Interviewer: A glutamate sits on a loop of our target, a reactive intermediate/imine deaminase from Actinomycetota, and both chains of an antibody Fv meet around it.

The target sequence is MAGPYSVVREAGDLVFVSGQLPIDPETGATPEGIEAQTLVALRNLEAAVISAGLTKDDIVKTTVFMTDFAEFPAMNAAYAGFFGEPYPARSAMEVGALAAGAAIEIEAIARRS

The starting design is VH: QVQLQESGPGLVKPSETLSLTCTVSGFSIKDSGWHWVRQAPGKGLEWLGVIKVGTPTYYNTPFTSRLTISVDTSKNQFSLKLSSVTAADTAVYYCARVDLFALAHWGQGTLVTVSS VL: EIVLTQSPDFQSVTPKEKVTITCRASQSVFFFLHWYQQKPDQSPKLLIKHVRGLESGIPSRFSGSGSGTDFTLTINSLEAEDAATYYCQQILGGQSTFGQGTKLEIK

Predicted complex (target, then binder):
Amino acid sequence: MAGPYSVVREAGDLVFVSGQLPIDPETGATPEGIEAQTLVALRNLEAAVISAGLTKDDIVKTTVFMTDFAEFPAMNAAYAGFFGEPYPARSAMEVGALAAGAAIEIEAIARRS
Amino acid sequence: QVQLQESGPGLVKPSETLSLTCTVSGFSIKDSGWHWVRQAPGKGLEWLGVIKVGTPTYYNTPFTSRLTISVDTSKNQFSLKLSSVTAADTAVYYCARVDLFALAHWGQGTLVTVSS
Amino acid sequence: EIVLTQSPDFQSVTPKEKVTITCRASQSVFFFLHWYQQKPDQSPKLLIKHVRGLESGIPSRFSGSGSGTDFTLTINSLEAEDAATYYCQQILGGQSTFGQGTKLEIK
């Protein structure tokens, strides 16, 4: 997993989290289906913000990259079940491809209060 | 509130199979990963393996030939079988629930003694 | 196999002291490093997840730090009830290991 980037980078009160792929760190596997992949990517984001001393409630912005927007409603249902109100600000977009054949990748910005 | 409780025989003869069950309450066994960890008397914690419904089961490498972990969703239980036991398998056996990739909930543990 | 090595193995401690326990991984575990407390005849209890995440109900005198291969658990003002054995753990790629443990006893 070594690459020329930080998974978590702090700048003042902001904490930047690199795009999280839906690879389960416990098993090294990517689950089948957009709903399961969304949840794994979000849990990876949550673990990352916890490593910075924050919680998922401190996430203020997400950016969601998907390879197939036909799957958006299923992604959105899993996403909605993971966060509580107020939701982070969000951008979502369809992209040509993601690493490791992933269907989704999610990055985030959190804020230390 | 999630509760886990280990059960099974406390004494097992050498060469036989050690069999334990973890009963889960307050949480559906289908919705998490479940681990077995053991601790020989006076020694440290040793991870044995993990089961999660719908994914492959993983075992600590030295145990792959002797260890089977299984789940019974109708009883909300998961189980451990360790074959061909020796005195080295005497330990307290714990079941645990993973939450966000860490072992957040543990059973009280059950001592299994391997002795003739 | 990722080996976790704790230091020290044993320490005699006095209440109100600051106590530091280290855990070194044989290769990077990123932030997938967790700390557990185990009192005699009790189950392990999760203290800290993902290096710095204090588990609900755990006193704020406990804190964690580190990244990659070098990690530290700190007890900022030891209380008598903190006499226990402490373990670090990693879970990655279908395997998990614990450190060998650090036992703290009250002088």

How should we read the site?

Designer: Every structure and outcome here is computed, not measured. HC and LC mark the antibody's heavy and light chains, and unprefixed residues are the target's. Numbering is sequential along each chain. That glutamate is Glu26, on the loop spanning Asp24 to Gly28. The antibody also covers a helical stretch from Arg43 to Ala52 and reaches Val7 and Glu10.

Interviewer: The first round is HC F101R/LC F32W/LC R52Y. What happens?

Designer: It is predicted to bind more weakly than the start, in a different pose. In CDR-H3, HC Arg101 keeps Pro25 but loses the phenylalanine's contacts with Arg43 and Ala47. LC position 32 moves from Pro25 to Leu21 and Ile23. LC Tyr52 lies against Gly3, without the arginine's salt bridge to Glu10. No single mutation can be blamed.

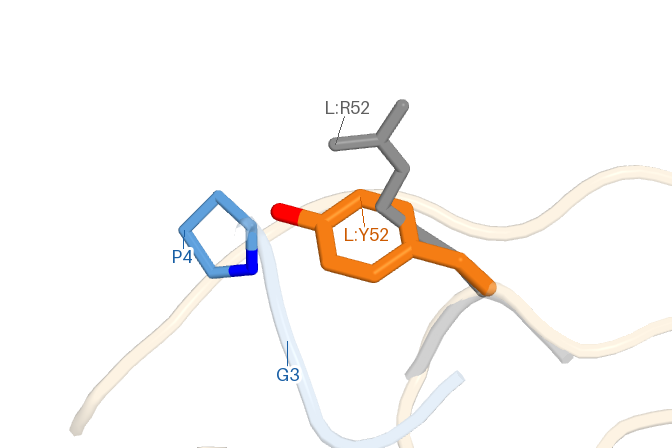
LC R52Y near Gly3 and Pro4, with the old binder overlaid on the new pose, the old side chain gray, the new orange and target residues blue. Dashes in these pictures mark polar contacts in a single prediction; a bond that most other predictions lack is treated as absent in the text.

Interviewer: What about LC F31V/H50W/G93H?

Designer: That is predicted to impair binding greatly. LC Phe31 in CDR-L1 and LC His50 in CDR-L2 normally cover the helix around Ala47 and Ser51. The antibody repositions, leaving their replacements just brushing Tyr5 and Ala2. LC position 93 exchanges its backbone hydrogen bonding to Pro25 and Glu26 for Gly28.

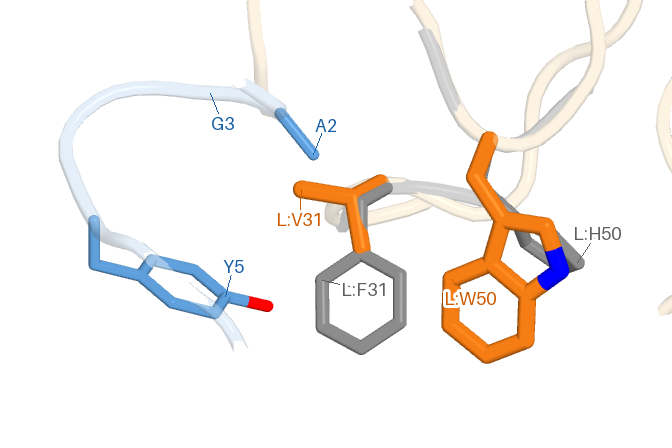
LC F31V/H50W with Ala2, Gly3 and Tyr5, the old binder overlaid on the new pose.

Interviewer: And HC Y58L/LC G53K?

Designer: This variant is predicted to bind far more weakly, again in another pose. In CDR-H2, HC Tyr58 rests on Thr27, whereas leucine only grazes Thr27 and Ala29. LC Gly53 lightly meets Ile50, and lysine there finds no lasting partner.

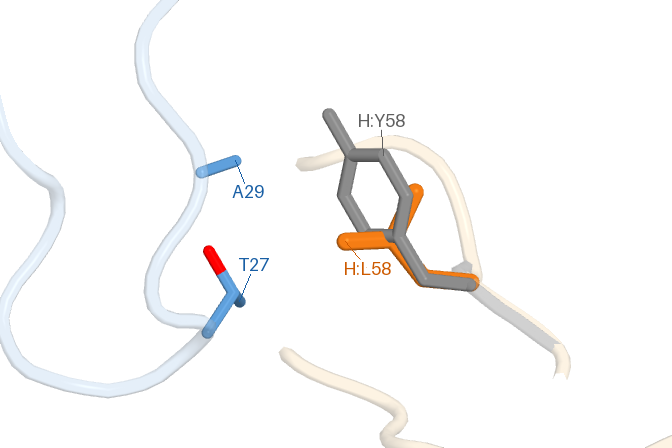
HC Y58L with Thr27 and Ala29, the old binder overlaid on the new pose.

Interviewer: What does LC R52N do alone?

Designer: It is predicted to impair binding. In CDR-L2, LC Arg52 pairs with Glu10, lies against Ser51 and Ala52, and hydrogen-bonds to the Ala52 backbone. Asparagine only skims Ala2 and Gly3 in an altered pose. Arginine's reach and charge probably help position the antibody, despite the like charge of nearby Arg112.

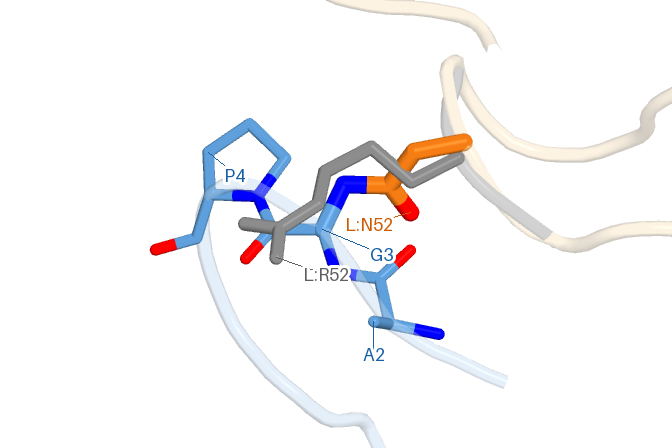
LC R52N with Ala2, Gly3 and Pro4, the old binder overlaid on the new pose.

Interviewer: How does LC F30L/R52I/I91Y fare?

Designer: It is predicted to bind much more weakly. The pose changes, taking LC position 30 from Met1 to Ala99 and LC position 52 from Glu10 to Gly3. LC Tyr91 adds hydrogen bonds to the Glu26 and Thr27 backbone, but these apparently cannot compensate. The start remains the running best.

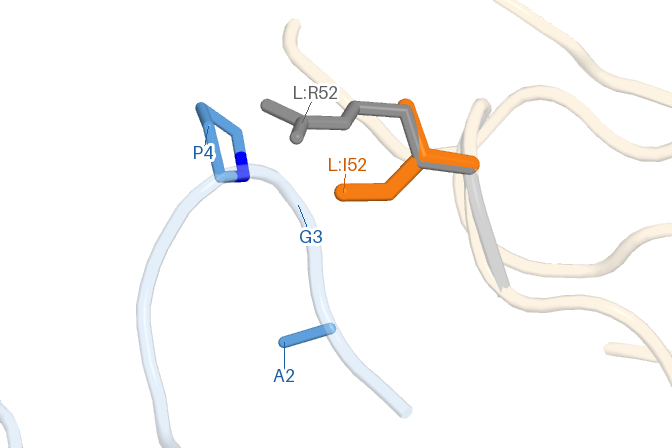
LC R52I with Ala2, Gly3 and Pro4, the old binder overlaid on the new pose.

Interviewer: What about HC F101Y/LC F32W?

Designer: The pair is predicted to bind more tightly and becomes the running best. HC Tyr101 keeps Pro25 and Arg43, gives up Ala47 and hydrogen-bonds to Asn44, as its added hydroxyl allows. The larger ring of LC Trp32 extends from Pro25 to Asn44 and Ala47, while LC Phe30 loses Met1. Both new rings link loop and helix, which may explain the gain, though their shares are unknown.

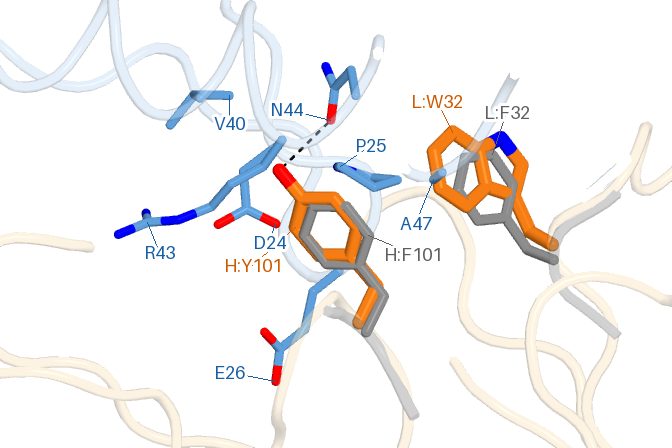
HC F101Y/LC F32W with Pro25, Arg43, Asn44 and Ala47.

Interviewer: From there, what does HC Y101N/LC L92I do?

Designer: It is predicted to impair binding. HC Asn101 loses Arg43 and Asn44 and scarcely reaches Pro25 and Glu26. LC position 92 stays marginal with either side chain, and LC Phe30 regains Met1. A small polar group seems a poor substitute for the ring.

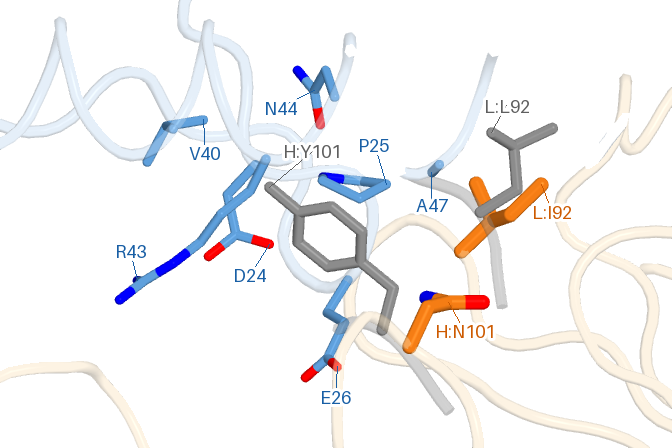
HC Y101N/LC L92I with Pro25, Glu26, Arg43 and Asn44.

Interviewer: And LC F31L/R52Y/G53A?

Designer: The antibody is predicted to bind far more weakly. These positions all leave the helix for the target's N-terminal stretch: LC Leu31 meets Tyr5, LC Tyr52 meets Gly3 and Pro4, and LC Ala53 meets Met1. This pose lacks the Glu10 salt bridge.

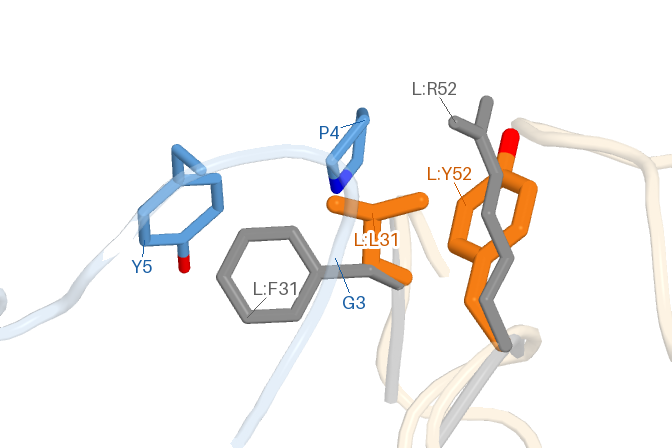
LC F31L/R52Y with Gly3, Pro4 and Tyr5, the old binder overlaid on the new pose.

Interviewer: How does the round with LC F30E/F31I/G93A go?

Designer: It is predicted to improve binding, and all three mutations carry forward. LC Glu30 lies against Val7, where phenylalanine meets Ala2. LC Ile31 keeps Val7, Ala47, Ala48 and Ser51, so this largely nonpolar patch apparently needs no aromatic ring. In CDR-L3, LC Ala93 retains the backbone bond to Pro25. Elsewhere, HC Lys52 gains a salt bridge to Glu26 and is no longer near the positive Arg43. Any of these could contribute.

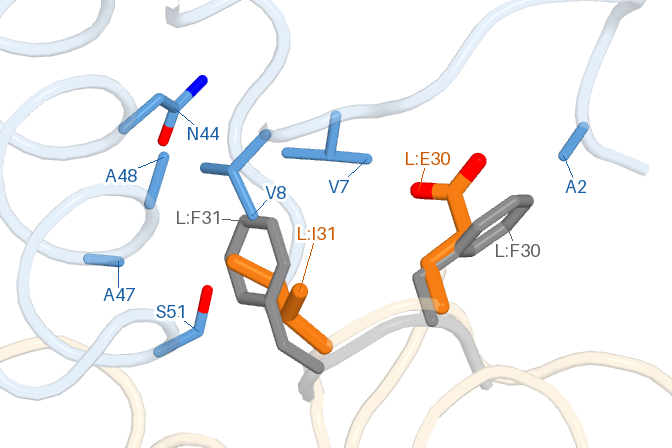
LC F30E/F31I with Ala2, Val7, Ala47, Ala48 and Ser51.

Interviewer: What follows from LC A93Q?

Designer: Predicted binding is about the same, so alanine stays. LC Gln93 adds a backbone bond to Glu26 and LC Leu92 settles against Pro25, but HC Lys52 loses its Glu26 salt bridge. The changes may offset each other.

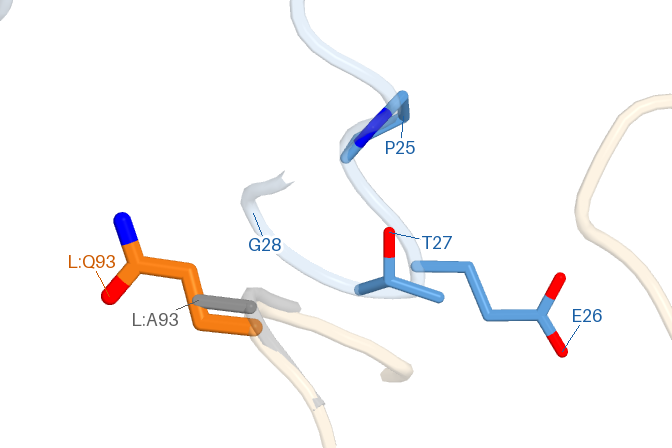
LC A93Q with Pro25, Glu26, Thr27 and Gly28.

Interviewer: And HC V98I/HC Y101F/LC K49Y?

Designer: Together they are predicted to impair binding. HC position 98 still touches Glu26, and LC position 49, in the framework, still touches Ile50. But HC Phe101, lacking the hydroxyl, loses Asn44. HC Leu100 also leaves Arg43 and Glu46, and LC His50 leaves Ser51, although its neighbours gain contacts there. This fits a useful Asn44 hydrogen bond without isolating it.

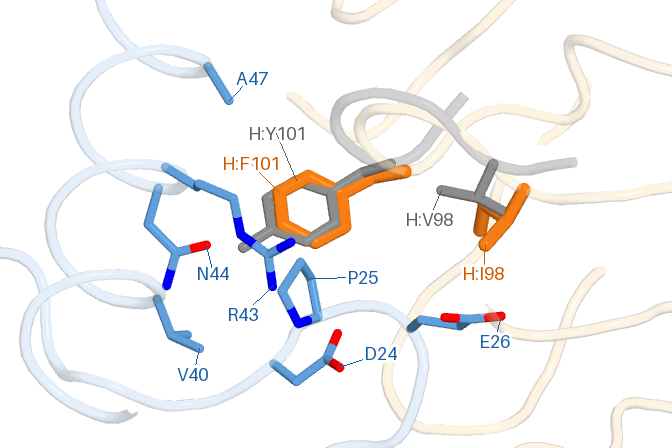
HC V98I/Y101F with Pro25, Glu26, Arg43 and Asn44.

Interviewer: What about HC G33K/LC R52Y?

Designer: That design is predicted to bind more weakly. In CDR-H1, where glycine hardly reaches Glu26, HC Lys33 forms salt bridges to Asp24 and Glu26. However, HC Lys52 loses those same partners, so one lysine seems merely to replace another. HC Tyr58 loses its bond to Thr27, and LC Tyr52 keeps Ser51 but gives up Glu10, Ala52 and Gly53.

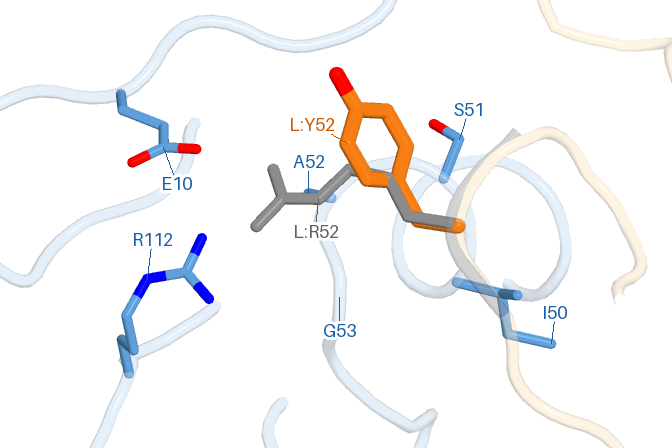
LC R52Y with Glu10, Ser51, Ala52 and Arg112.

Interviewer: What does LC I31P do?

Designer: Proline is predicted to impair binding. It keeps Val7 but loses Ala47, Ala48 and Ser51. The effect spreads: LC Glu30 leaves Val7, and LC Arg52 loses its Glu10 bridge and shifts its hydrogen bond from Ala52 to Ser51. Proline's short reach and constrained backbone may both matter.

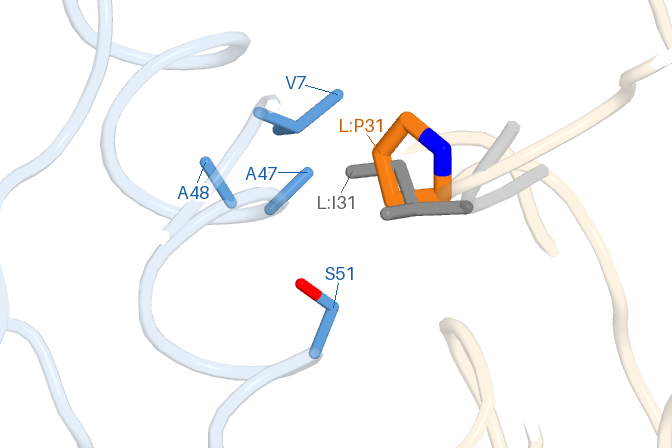
LC I31P with Val7, Ala47, Ala48 and Ser51.

Interviewer: And LC R52L/G53P?

Designer: It is predicted to bind far more weakly, and no reliable pose emerges from which to read contacts. Leucine cannot reproduce arginine's salt bridge, and replacing flexible glycine with proline may distort CDR-L2, but that explanation is only inference.

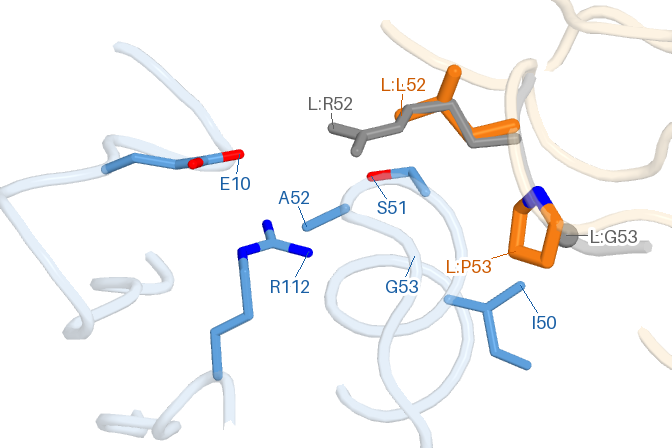
LC R52L/G53P with Glu10, Ile50, Ser51 and Ala52.

Interviewer: How about HC Y58Q?

Designer: This mutation is predicted to improve binding and joins the running best. Like tyrosine, glutamine rests on Thr27 and hydrogen-bonds to its backbone, so its own contacts don't explain the gain. Nearby, HC His35 settles against Glu26 and HC Lys52 against Thr27, while the LC Gly94 backbone bond switches from Glu26 to Pro25. Perhaps a slimmer side chain that still hydrogen-bonds lets the loop seat better.

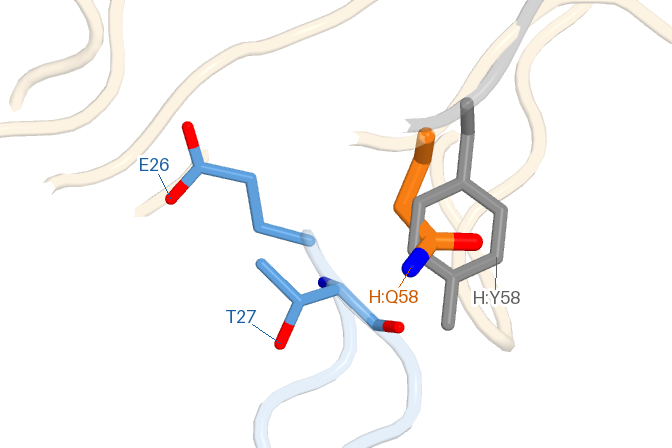
HC Y58Q with Glu26 and Thr27.

Interviewer: And HC Q58R?

Designer: It is predicted to leave binding essentially unchanged, so glutamine stays. Arginine makes the same contacts with Thr27, and its charge finds no salt-bridge partner.

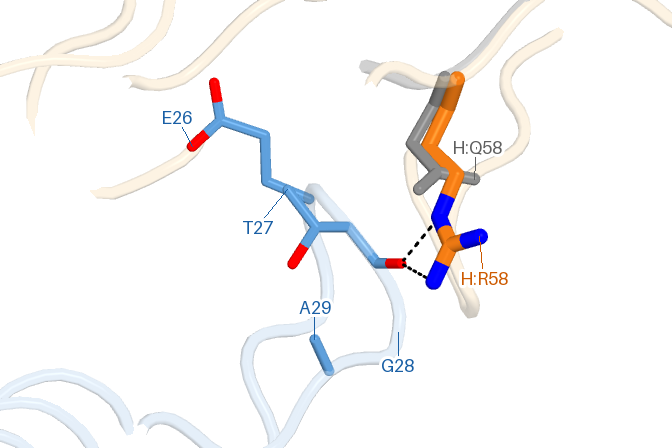
HC Q58R with Glu26, Thr27, Gly28 and Ala29.

Interviewer: What happens with HC L100K/LC I31V/LC G94D?

Designer: The combination is predicted to impair binding severely. HC Lys100 trades leucine's packing against Arg43 and Glu46 for a salt bridge to Glu46. The smaller LC Val31 loses Ala47 and Ala48. LC Asp94 touches Thr27 and moves its backbone bond to Glu26. Meanwhile, HC Lys52 loses Glu26 and Thr27, and HC Tyr101 no longer packs against Asn44. The new charge pair probably cannot repay such widespread losses.

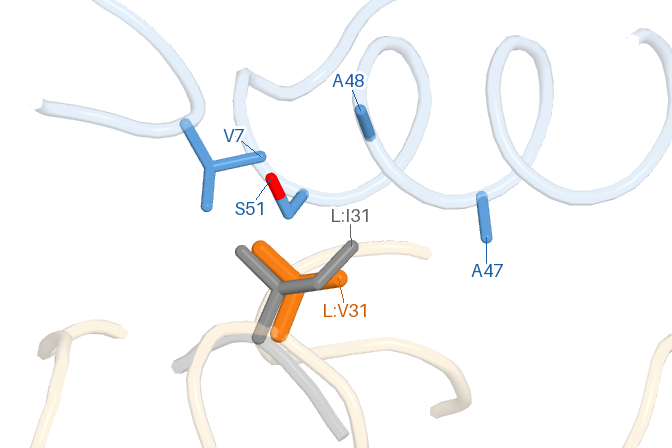
LC I31V with Val7, Ala47, Ala48 and Ser51.

Interviewer: Which design is best overall?

Designer: The one carrying HC Y58Q/F101Y and LC F30E/F31I/F32W/G93A. It is predicted to bind far more tightly than the start, with a confidently modelled interface.

Its sequence is VH: QVQLQESGPGLVKPSETLSLTCTVSGFSIKDSGWHWVRQAPGKGLEWLGVIKVGTPTQYNTPFTSRLTISVDTSKNQFSLKLSSVTAADTAVYYCARVDLYALAHWGQGTLVTVSS VL: EIVLTQSPDFQSVTPKEKVTITCRASQSVEIWLHWYQQKPDQSPKLLIKHVRGLESGIPSRFSGSGSGTDFTLTINSLEAEDAATYYCQQILAGQSTFGQGTKLEIK

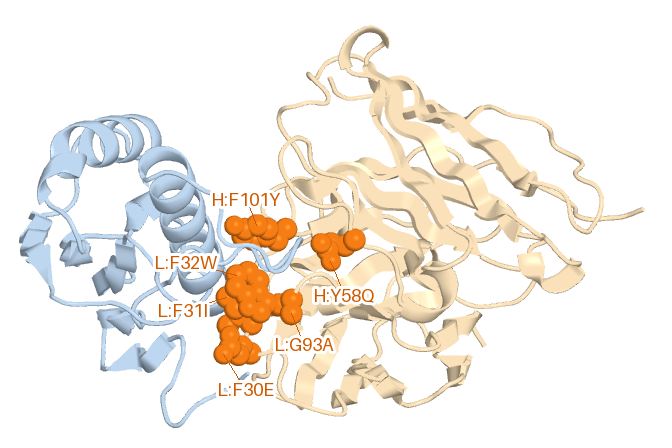
The whole final complex, with the target pale blue, the binder pale orange and side chains that differ from the start as orange spheres.

Interviewer: So what does this target want from a binder?

Designer: The predictions favor holding the acidic loop and the helix together. At the loop, that means HC Lys52 paired with Asp24 and Glu26, HC His35 hydrogen-bonded to Glu26, and the backbone of LC positions 93 and 94 bonded to Pro25. HC position 58 suits a long, flexible hydrogen-bond donor, glutamine or arginine. Between loop and helix, they favor large aromatics, HC Tyr101 and LC Trp32, reaching both Pro25 and Asn44.

Along the helix, the favored designs keep HC Leu100 and LC His50, fill the Val7, Ala47 and Ala48 patch with hydrophobic LC Ile31, and reach Glu10 with LC Arg52. Every variant replacing that arginine is predicted to bind more weakly, though only asparagine is tried alone. The predictions also argue against proline at LC position 31, against losing the ring at HC position 101, and against adding salt bridges at the cost of existing packing or charge pairs.